Side-chain replacements in a nanobody against a Bacillota cytoplasmic protein

The target is a cytoplasmic protein from Bacillota, possibly one domain of it: MSNKDIDLVKAKEHSAHNRQSLTTEQVCGCFFCQRIFDSKEIAWSDDDDTAMCPYCGIDAVIGESSGLPITKQFLRSMREYWFTESE

The starting nanobody, numbered sequentially along the chain: QVQLVETGGGLVQPGGSLRLSCTASGFTVDSYWMRWVRQAPGKGLEWLSGISPGKGYITYADSVKGRFTISRDNAKNTLYLQMNSLQPDDTAVYFCAAGSPKSPYRRLSLFGFDYWGQGTQVTVSS

Predicted starting complex, target first:
Amino acid sequence: MSNKDIDLVKAKEHSAHNRQSLTTEQVCGCFFCQRIFDSKEIAWSDDDDTAMCPYCGIDAVIGESSGLPITKQFLRSMREYWFTESE
Amino acid sequence: QVQLVETGGGLVQPGGSLRLSCTASGFTVDSYWMRWVRQAPGKGLEWLSGISPGKGYITYADSVKGRFTISRDNAKNTLYLQMNSLQPDDTAVYFCAAGSPKSPYRRLSLFGFDYWGQGTQVTVSS
């Protein structure tokens, strides 16, 4: 499936309030530090419903359950869109 | 009783180096999310680097990668930022910040930290 028009604004929505979507074991990625990891590495407290990256601590985690491609290339695109203040 | 105190700022010429220190009390630096952030005159906050509790996974902003090095010394309870190849646009107040992994509000954003130091001024000017 070729991806040419993934809406990066909508994609970010999968990084918030995502505890239920991340309960099944799956591949996750952080679009701030660009690390890829298993959802089992996420440490949850009883009060949290938004994942924090276990490596950088930023709430920029997306999982396969979103339907998004969890690849280094896609994570880099998301980082560039959301975290880069390029001129 | 948590306190973070930054030191090591000052005036340097372009191309120069500085090492900033952030000494913590009330917790151990390897048990919290530790970060360096800066604020240039008239600008917003810029996240620079972070180191995770425990194993110490390190992340850098693209603007400083290759020039800045974060580290911690657990025996001195101190976080460091080695800054090389400094340029005038690195001029800013530099802060260290800490976030508890056990806080009920431990969901962290780039700037949503539990504790901040007072900041130390770095000025890069010829």

All structures and binding effects here are computed predictions, not laboratory measurements.

Q: Is the binder mutant W33->M with P104->H favourable or unfavourable for binding?

A: Strongly unfavourable, by prediction. Binder W33 in CDR1 rests against target M52, Y55, C56 and G57, while P104 in CDR3 has no lasting contact. The mutant cannot be placed reliably on the target. Losing the broad tryptophan ring may be responsible, but so may losing proline's rigidity.

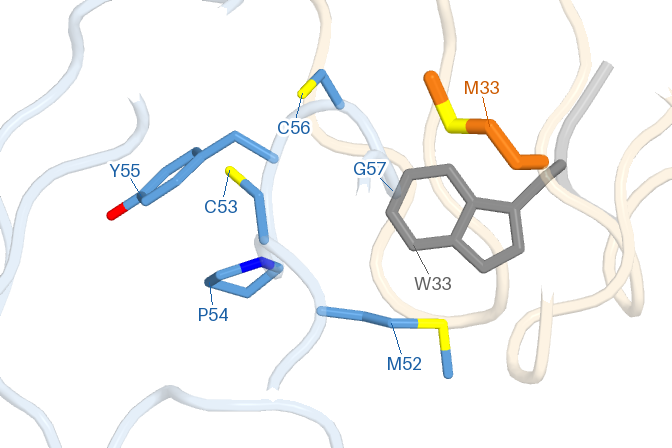
W33->M near target M52, Y55 and C56, with the old side chain gray, the new one orange and target residues blue. Each close-up shows one of several predicted models, with close polar atoms joined by dashes; a bond that most other predictions lack is treated as absent in the text.

Q: Would ordering W33->Y with T59->W give me a better binder?

A: No, a far worse one is predicted, with no dependable binding position. Besides shrinking the ring at 33, this replaces CDR2's T59, which touches target C33 and hydrogen-bonds to target R35. Tryptophan may be too bulky there.

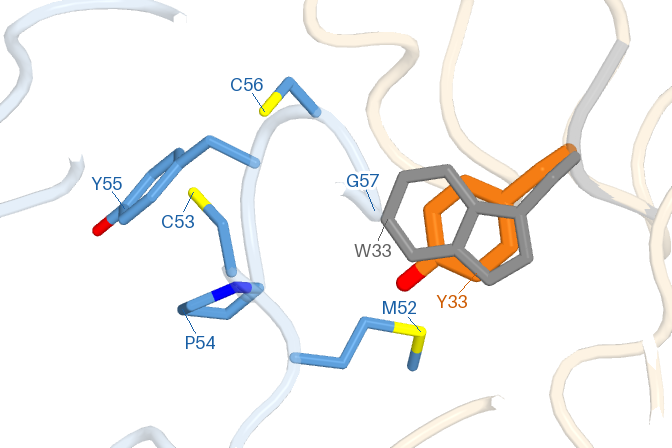
W33->Y, overlaid on the earlier pose, near target M52, Y55 and C56.

Q: Would I58->V with R106->S be a step backward for this binder?

A: Yes, predicted binding worsens greatly, and no convincing complex forms. Binder I58 in CDR2 bonds to target R35 through its backbone, as valine also could. R106 in CDR3 forms a salt bridge with target D48, which serine cannot, making it the likelier but unproven cause.

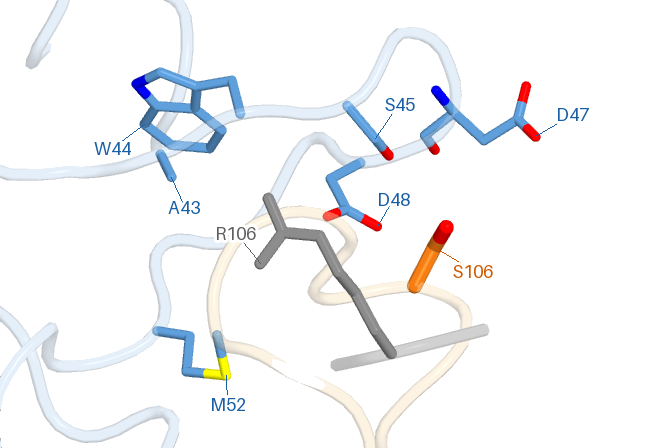
R106->S, overlaid on the earlier pose, near target D47 and D48.

Q: Does T59->Y with L108->Y compromise recognition of the target?

A: Yes, modelled recognition suffers badly, leaving the binder's placement uncertain. Binder T59 contacts target C33 and R35, while L108 in CDR3 only grazes target G57, I58 and D59. Either site may lack room for a ring.

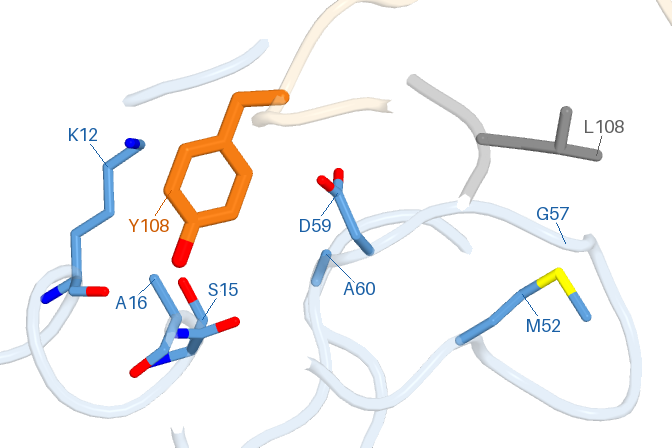
L108->Y, overlaid on the earlier pose, near target K12, G57 and D59.

Q: Does I58->T with G99->K leave binding unchanged?

A: No, predicted binding goes up, and this becomes the best design so far. Binder T58 keeps the backbone bond to target R35, and K99 in CDR3 has no stable contact. Elsewhere, binder Y105 now leans on target D59, and L108 bonds to that aspartate through its backbone. The salt bridges from binder D62 and R106 to target R79 and D48, respectively, disappear. One or both replacements may help indirectly by repositioning CDR3.

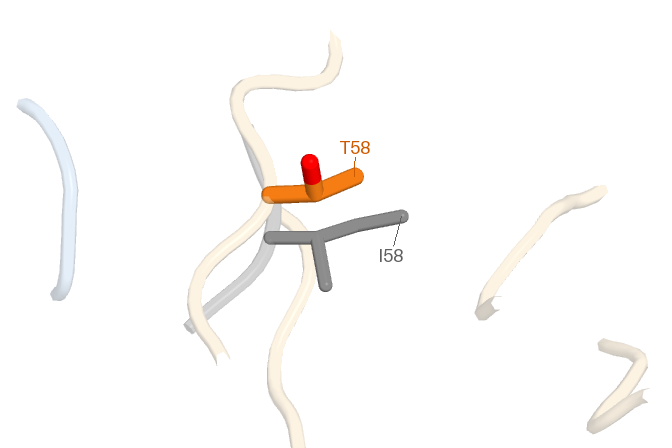
I58->T, with no target residue close enough to draw.

Q: Is K102->Y with L108->F favourable or unfavourable for binding?

A: Unfavourable, as modelled. Binder position 102 in CDR3 holds no contact either way. L108 by now nestles among target K12, F31, D59, A60 and F83. Phenylalanine keeps the backbone bond but loses the packing against D59 and A60, suggesting that a flat ring fits less well.

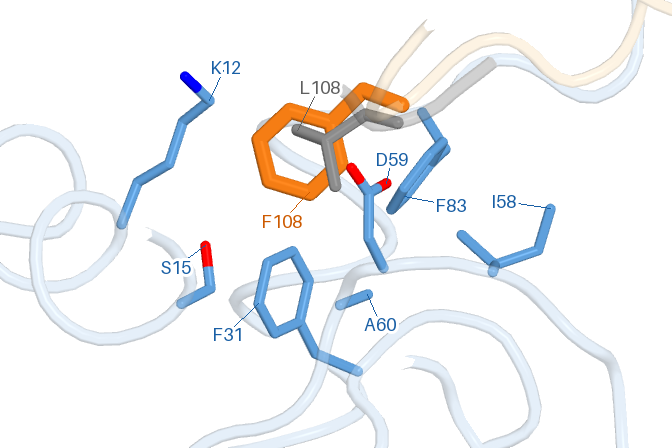
L108->F among target K12, F31, D59, A60 and F83.

Q: Would ordering G54->E with G112->A give me a better binder?

A: Yes, a better one is expected, and both replacements are kept. Neither binder position, 54 in CDR2 or 112 in CDR3, steadily touches the target before or after, so contacts do not explain the gain. Replacing glycines might stiffen the loops.

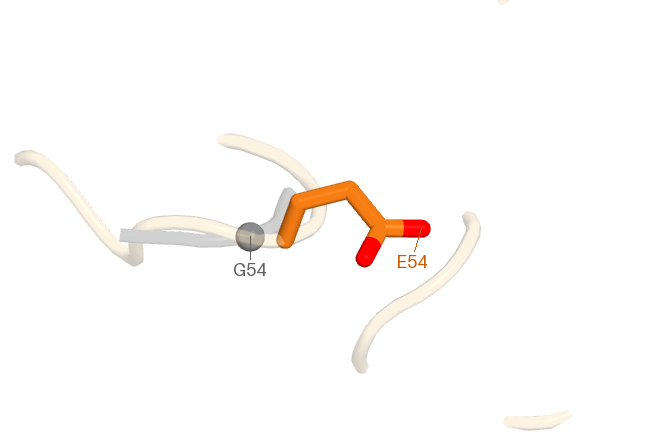
G54->E, with no target residue within drawing range.

Q: Would Y57->E with L108->E be a step backward?

A: Yes, computed binding worsens sharply, with no trustworthy placement. Binder Y57 in CDR2 lies against target Y55, and L108's neighbours include target F31, F83 and D59. Glutamate probably suits neither aromatic surface, and D59 may repel it.

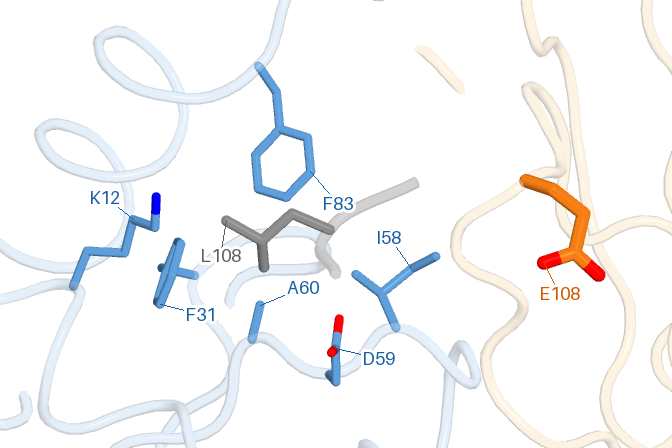
L108->E beside target F31, D59 and F83.

Q: Does W33->F compromise recognition of the target?

A: Yes, predicted recognition weakens. Binder F33 still meets target M52, C56 and G57 but no longer reaches Y55. This lone replacement suggests that being aromatic is not enough and that tryptophan's larger surface matters.

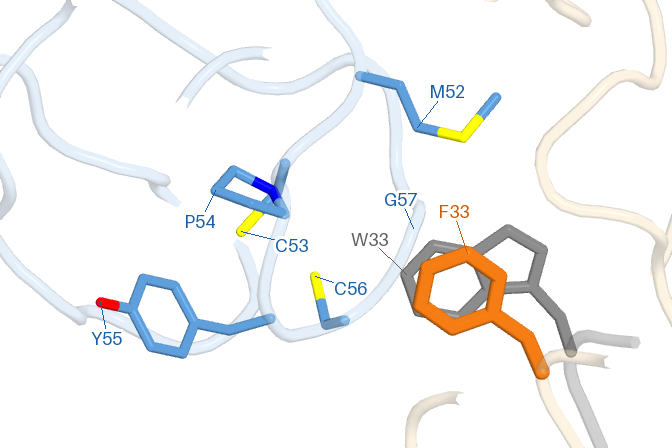
W33->F beside target M52, Y55, C56 and G57.

Q: Does D30->S with L110->I leave binding unchanged?

A: No, modelled binding goes up, and both join the best design so far. Binder position 30 in CDR1 has no lasting contact, and I110 in CDR3 covers target F32, I58 and F83 just as leucine does. Isoleucine may fit this hydrophobic patch more snugly, but the contacts do not show which replacement helps.

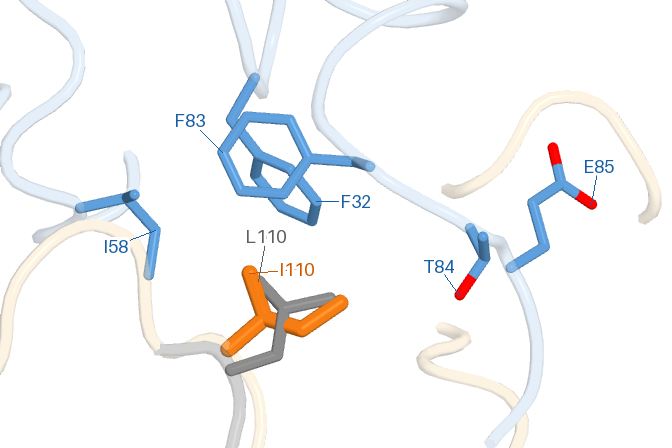
L110->I beside target F32, I58 and F83.

Q: Is F113->A favourable or unfavourable for binding?

A: Favourable, by prediction, and it is carried forward. Neither side chain at this CDR3 position steadily touches the target, so contacts offer no explanation. Less bulk may let the loop settle better.

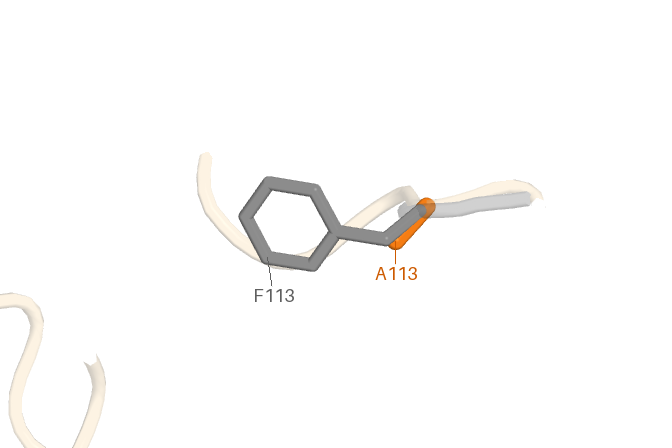
F113->A, with no target residue near enough to show.

Q: Would ordering Y57->I give me a better binder than I have now?

A: No, a much worse one is predicted. Binder Y57 lies against target Y55, and with isoleucine the whole binding position becomes uncertain. Hydrophobicity alone seems a poor substitute for contact between aromatic rings.

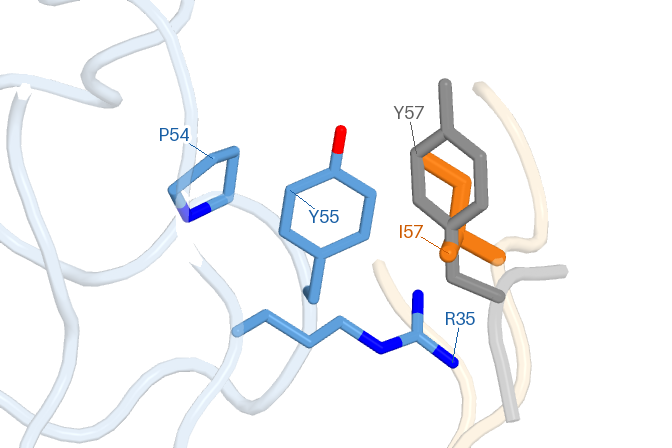
Y57->I near target R35, P54 and Y55.

Q: Would Y105->F with L108->W be a step backward?

A: Yes, a large one in predicted binding. Binder Y105 in CDR3 touches target S45, T50, M52 and D59 and hydrogen-bonds to T50. F105, lacking the hydroxyl, holds none of these contacts. W108 gains target W82 but loses A60 and the backbone bond to D59. Binder W33 also parts from target P54, and binder R107 loses its hydrogen bond to target S15 and its packing on A16. Either replacement may displace the loop.

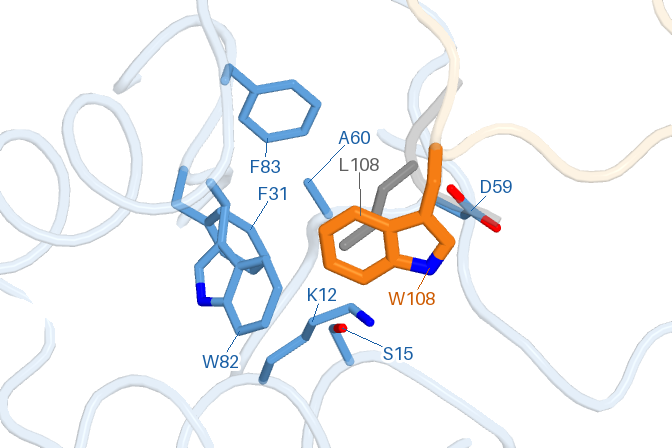
L108->W among target K12, F31, D59, W82 and F83.

Q: Does Y105->K with R107->Q compromise recognition?

A: Yes, computed recognition declines. Binder K105 stays against target T50, M52 and D59 and adds a salt bridge to D48. R107 in CDR3, however, has hydrogen bonds to target S15 and the D59 backbone, packing on A16 and a salt bridge with D59, whereas Q107 only touches target K12. Binder T59 also loses its bond to target R35, and L108 shifts its packing from target D59 to W82. The loss of arginine plausibly outweighs the new salt bridge.

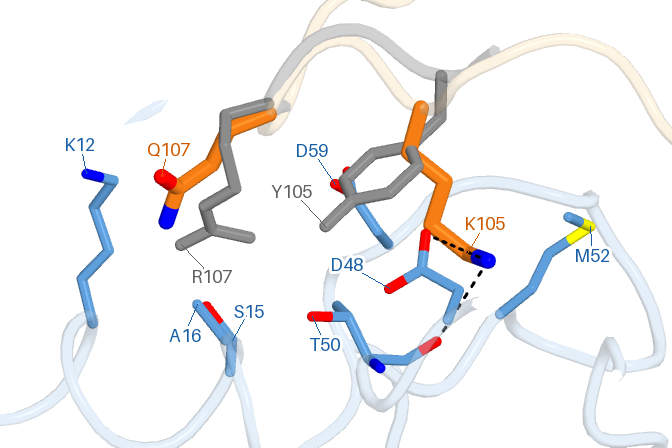
Y105->K and R107->Q near target K12, S15, D48, T50 and D59.

Q: Does Y105->F with L108->Y leave binding unchanged?

A: No, predicted binding falls steeply. Both binder positions lose their hold around target D59. Binder W33 leaves target P54, and binder R35 and R107 lose hydrogen bonds to the target's C56 backbone and S15, respectively. A new backbone bond between framework W47 and target E85 apparently cannot compensate.

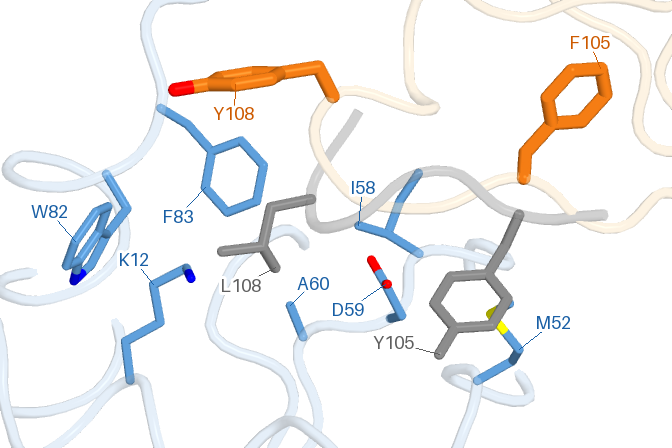
L108->Y and Y105->F near target K12, M52, D59 and F83.

Q: Is K102->N with L108->I favourable or unfavourable?

A: Very unfavourable, as computed. Binder position 102 loses only a faint contact with target D46, while I108 keeps leucine's partners except target F31. Binder R35 loses its bond to target C56, and Y105 its bond to target T50 and packing on D59, although framework L45 and W47 gain backbone bonds to target E87 and E85. Different branching at 108 may shift the interface, but its effect is not isolated.

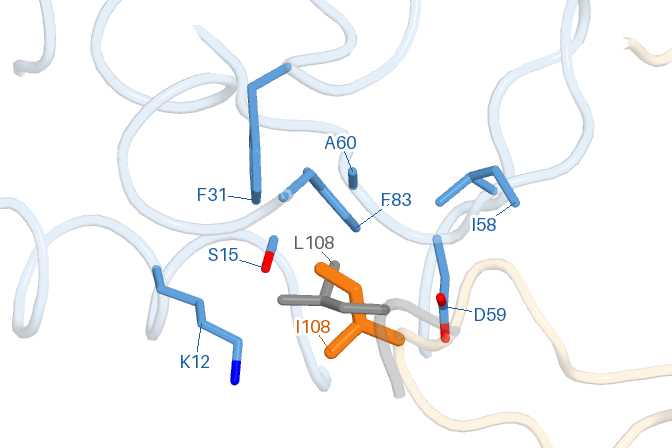
L108->I among target K12, F31, D59, A60 and F83.

Q: Would ordering W33->Y with F111->H give me a better binder?

A: No, a far worse one is expected. Binder Y33 keeps target C56 and G57 but gives up P54 and Y55, and H111 in CDR3 loses phenylalanine's contact with target E87. Hydrogen bonds from binder R35 and Y105 to target C56 and T50 also vanish. A smaller ring at 33 again seems inadequate, though H111 may contribute.

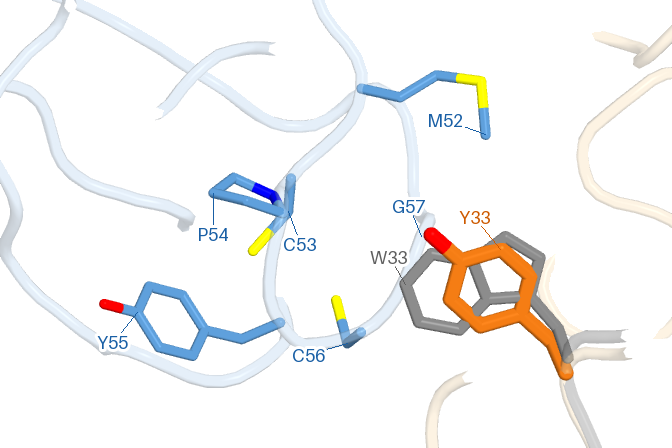
W33->Y beside target P54, Y55, C56 and G57.

Q: Would Y57->T with R107->N be a step backward?

A: Yes, modelled binding worsens severely, and no reliable complex emerges. Threonine lacks the ring that meets target Y55, and asparagine lacks the reach and charge that arginine brings to target S15 and D59. Either loss could matter.

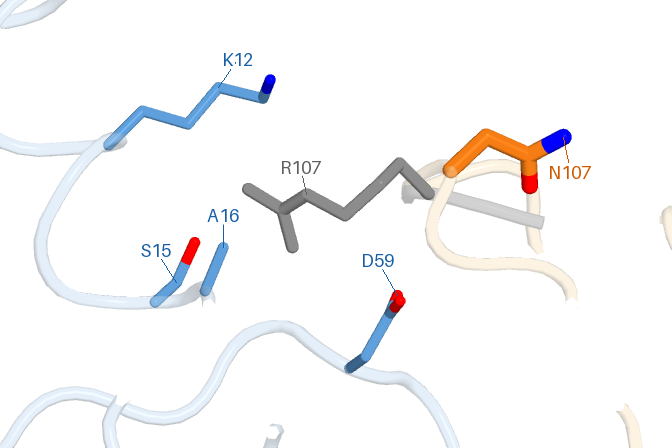
R107->N near target K12, S15, A16 and D59.

Q: Does S52->R with F111->M compromise recognition?

A: Yes, predicted recognition is greatly compromised, with no clear binding position. Binder S52 in CDR2 just brushes target P54 and Y55, where arginine may cause crowding. Removing F111's ring from target E87 may also hurt.

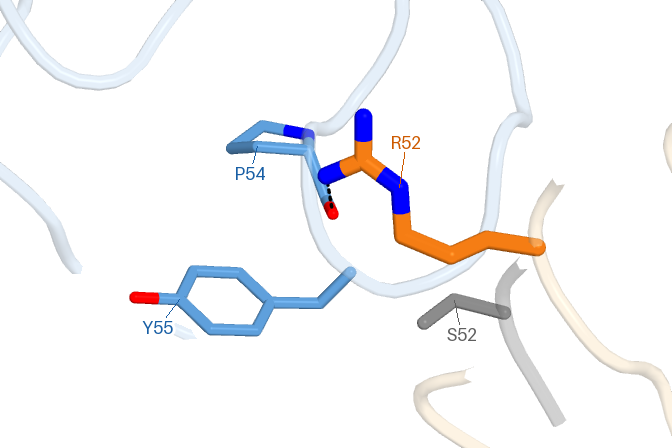
S52->R beside target P54 and Y55.

The best design overall carries D30->S, G54->E, I58->T, G99->K, L110->I, G112->A and F113->A. It is predicted to bind far better than the start, with a confidently modelled interface: QVQLVETGGGLVQPGGSLRLSCTASGFTVSSYWMRWVRQAPGKGLEWLSGISPEKGYTTYADSVKGRFTISRDNAKNTLYLQMNSLQPDDTAVYFCAAKSPKSPYRRLSIFAADYWGQGTQVTVSS

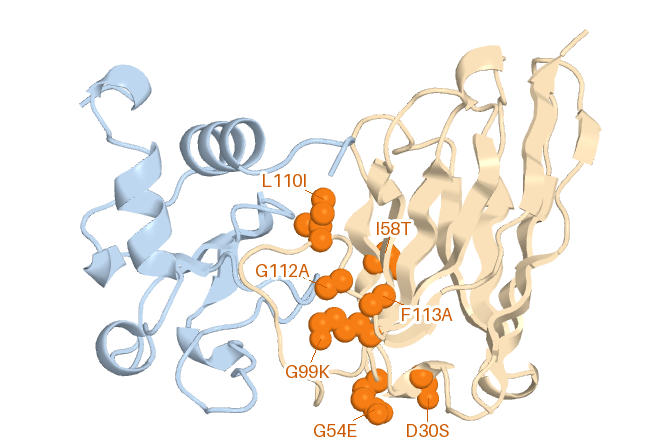
The final complex, with the target pale blue, the binder pale orange and side chains that differ from the start as orange spheres.

For this target, the predictions favour aromatic cover around target Y55: tryptophan at binder 33 and tyrosine at 57, each supported by a single-replacement mutant. Nearby, binder R35 bonds to the target's C56 backbone, and small, polar T59 meets target C33 and R35. Framework W47 and L45 add contacts with target F32 and S86.

Around target D59, they favour tyrosine at binder 105 for its hydrogen bond to target T50, arginine at 107 for reach and charge, and leucine at 108 for shape, although this evidence comes from paired replacements. Aliphatic I110 suits the hydrophobic patch of target F32, I58 and F83, and binder F111 rests on target E87.

The predictions argue against smaller side chains at binder 33, non-aromatic ones at 57, bulky ones at 52 or 59, neutral ones at 107, and rings, negative charge or altered branching at 108. Nearly all the retained replacements involve side chains with no steady target contact, so the favoured approach is to preserve the contact residues and vary the loop positions around them.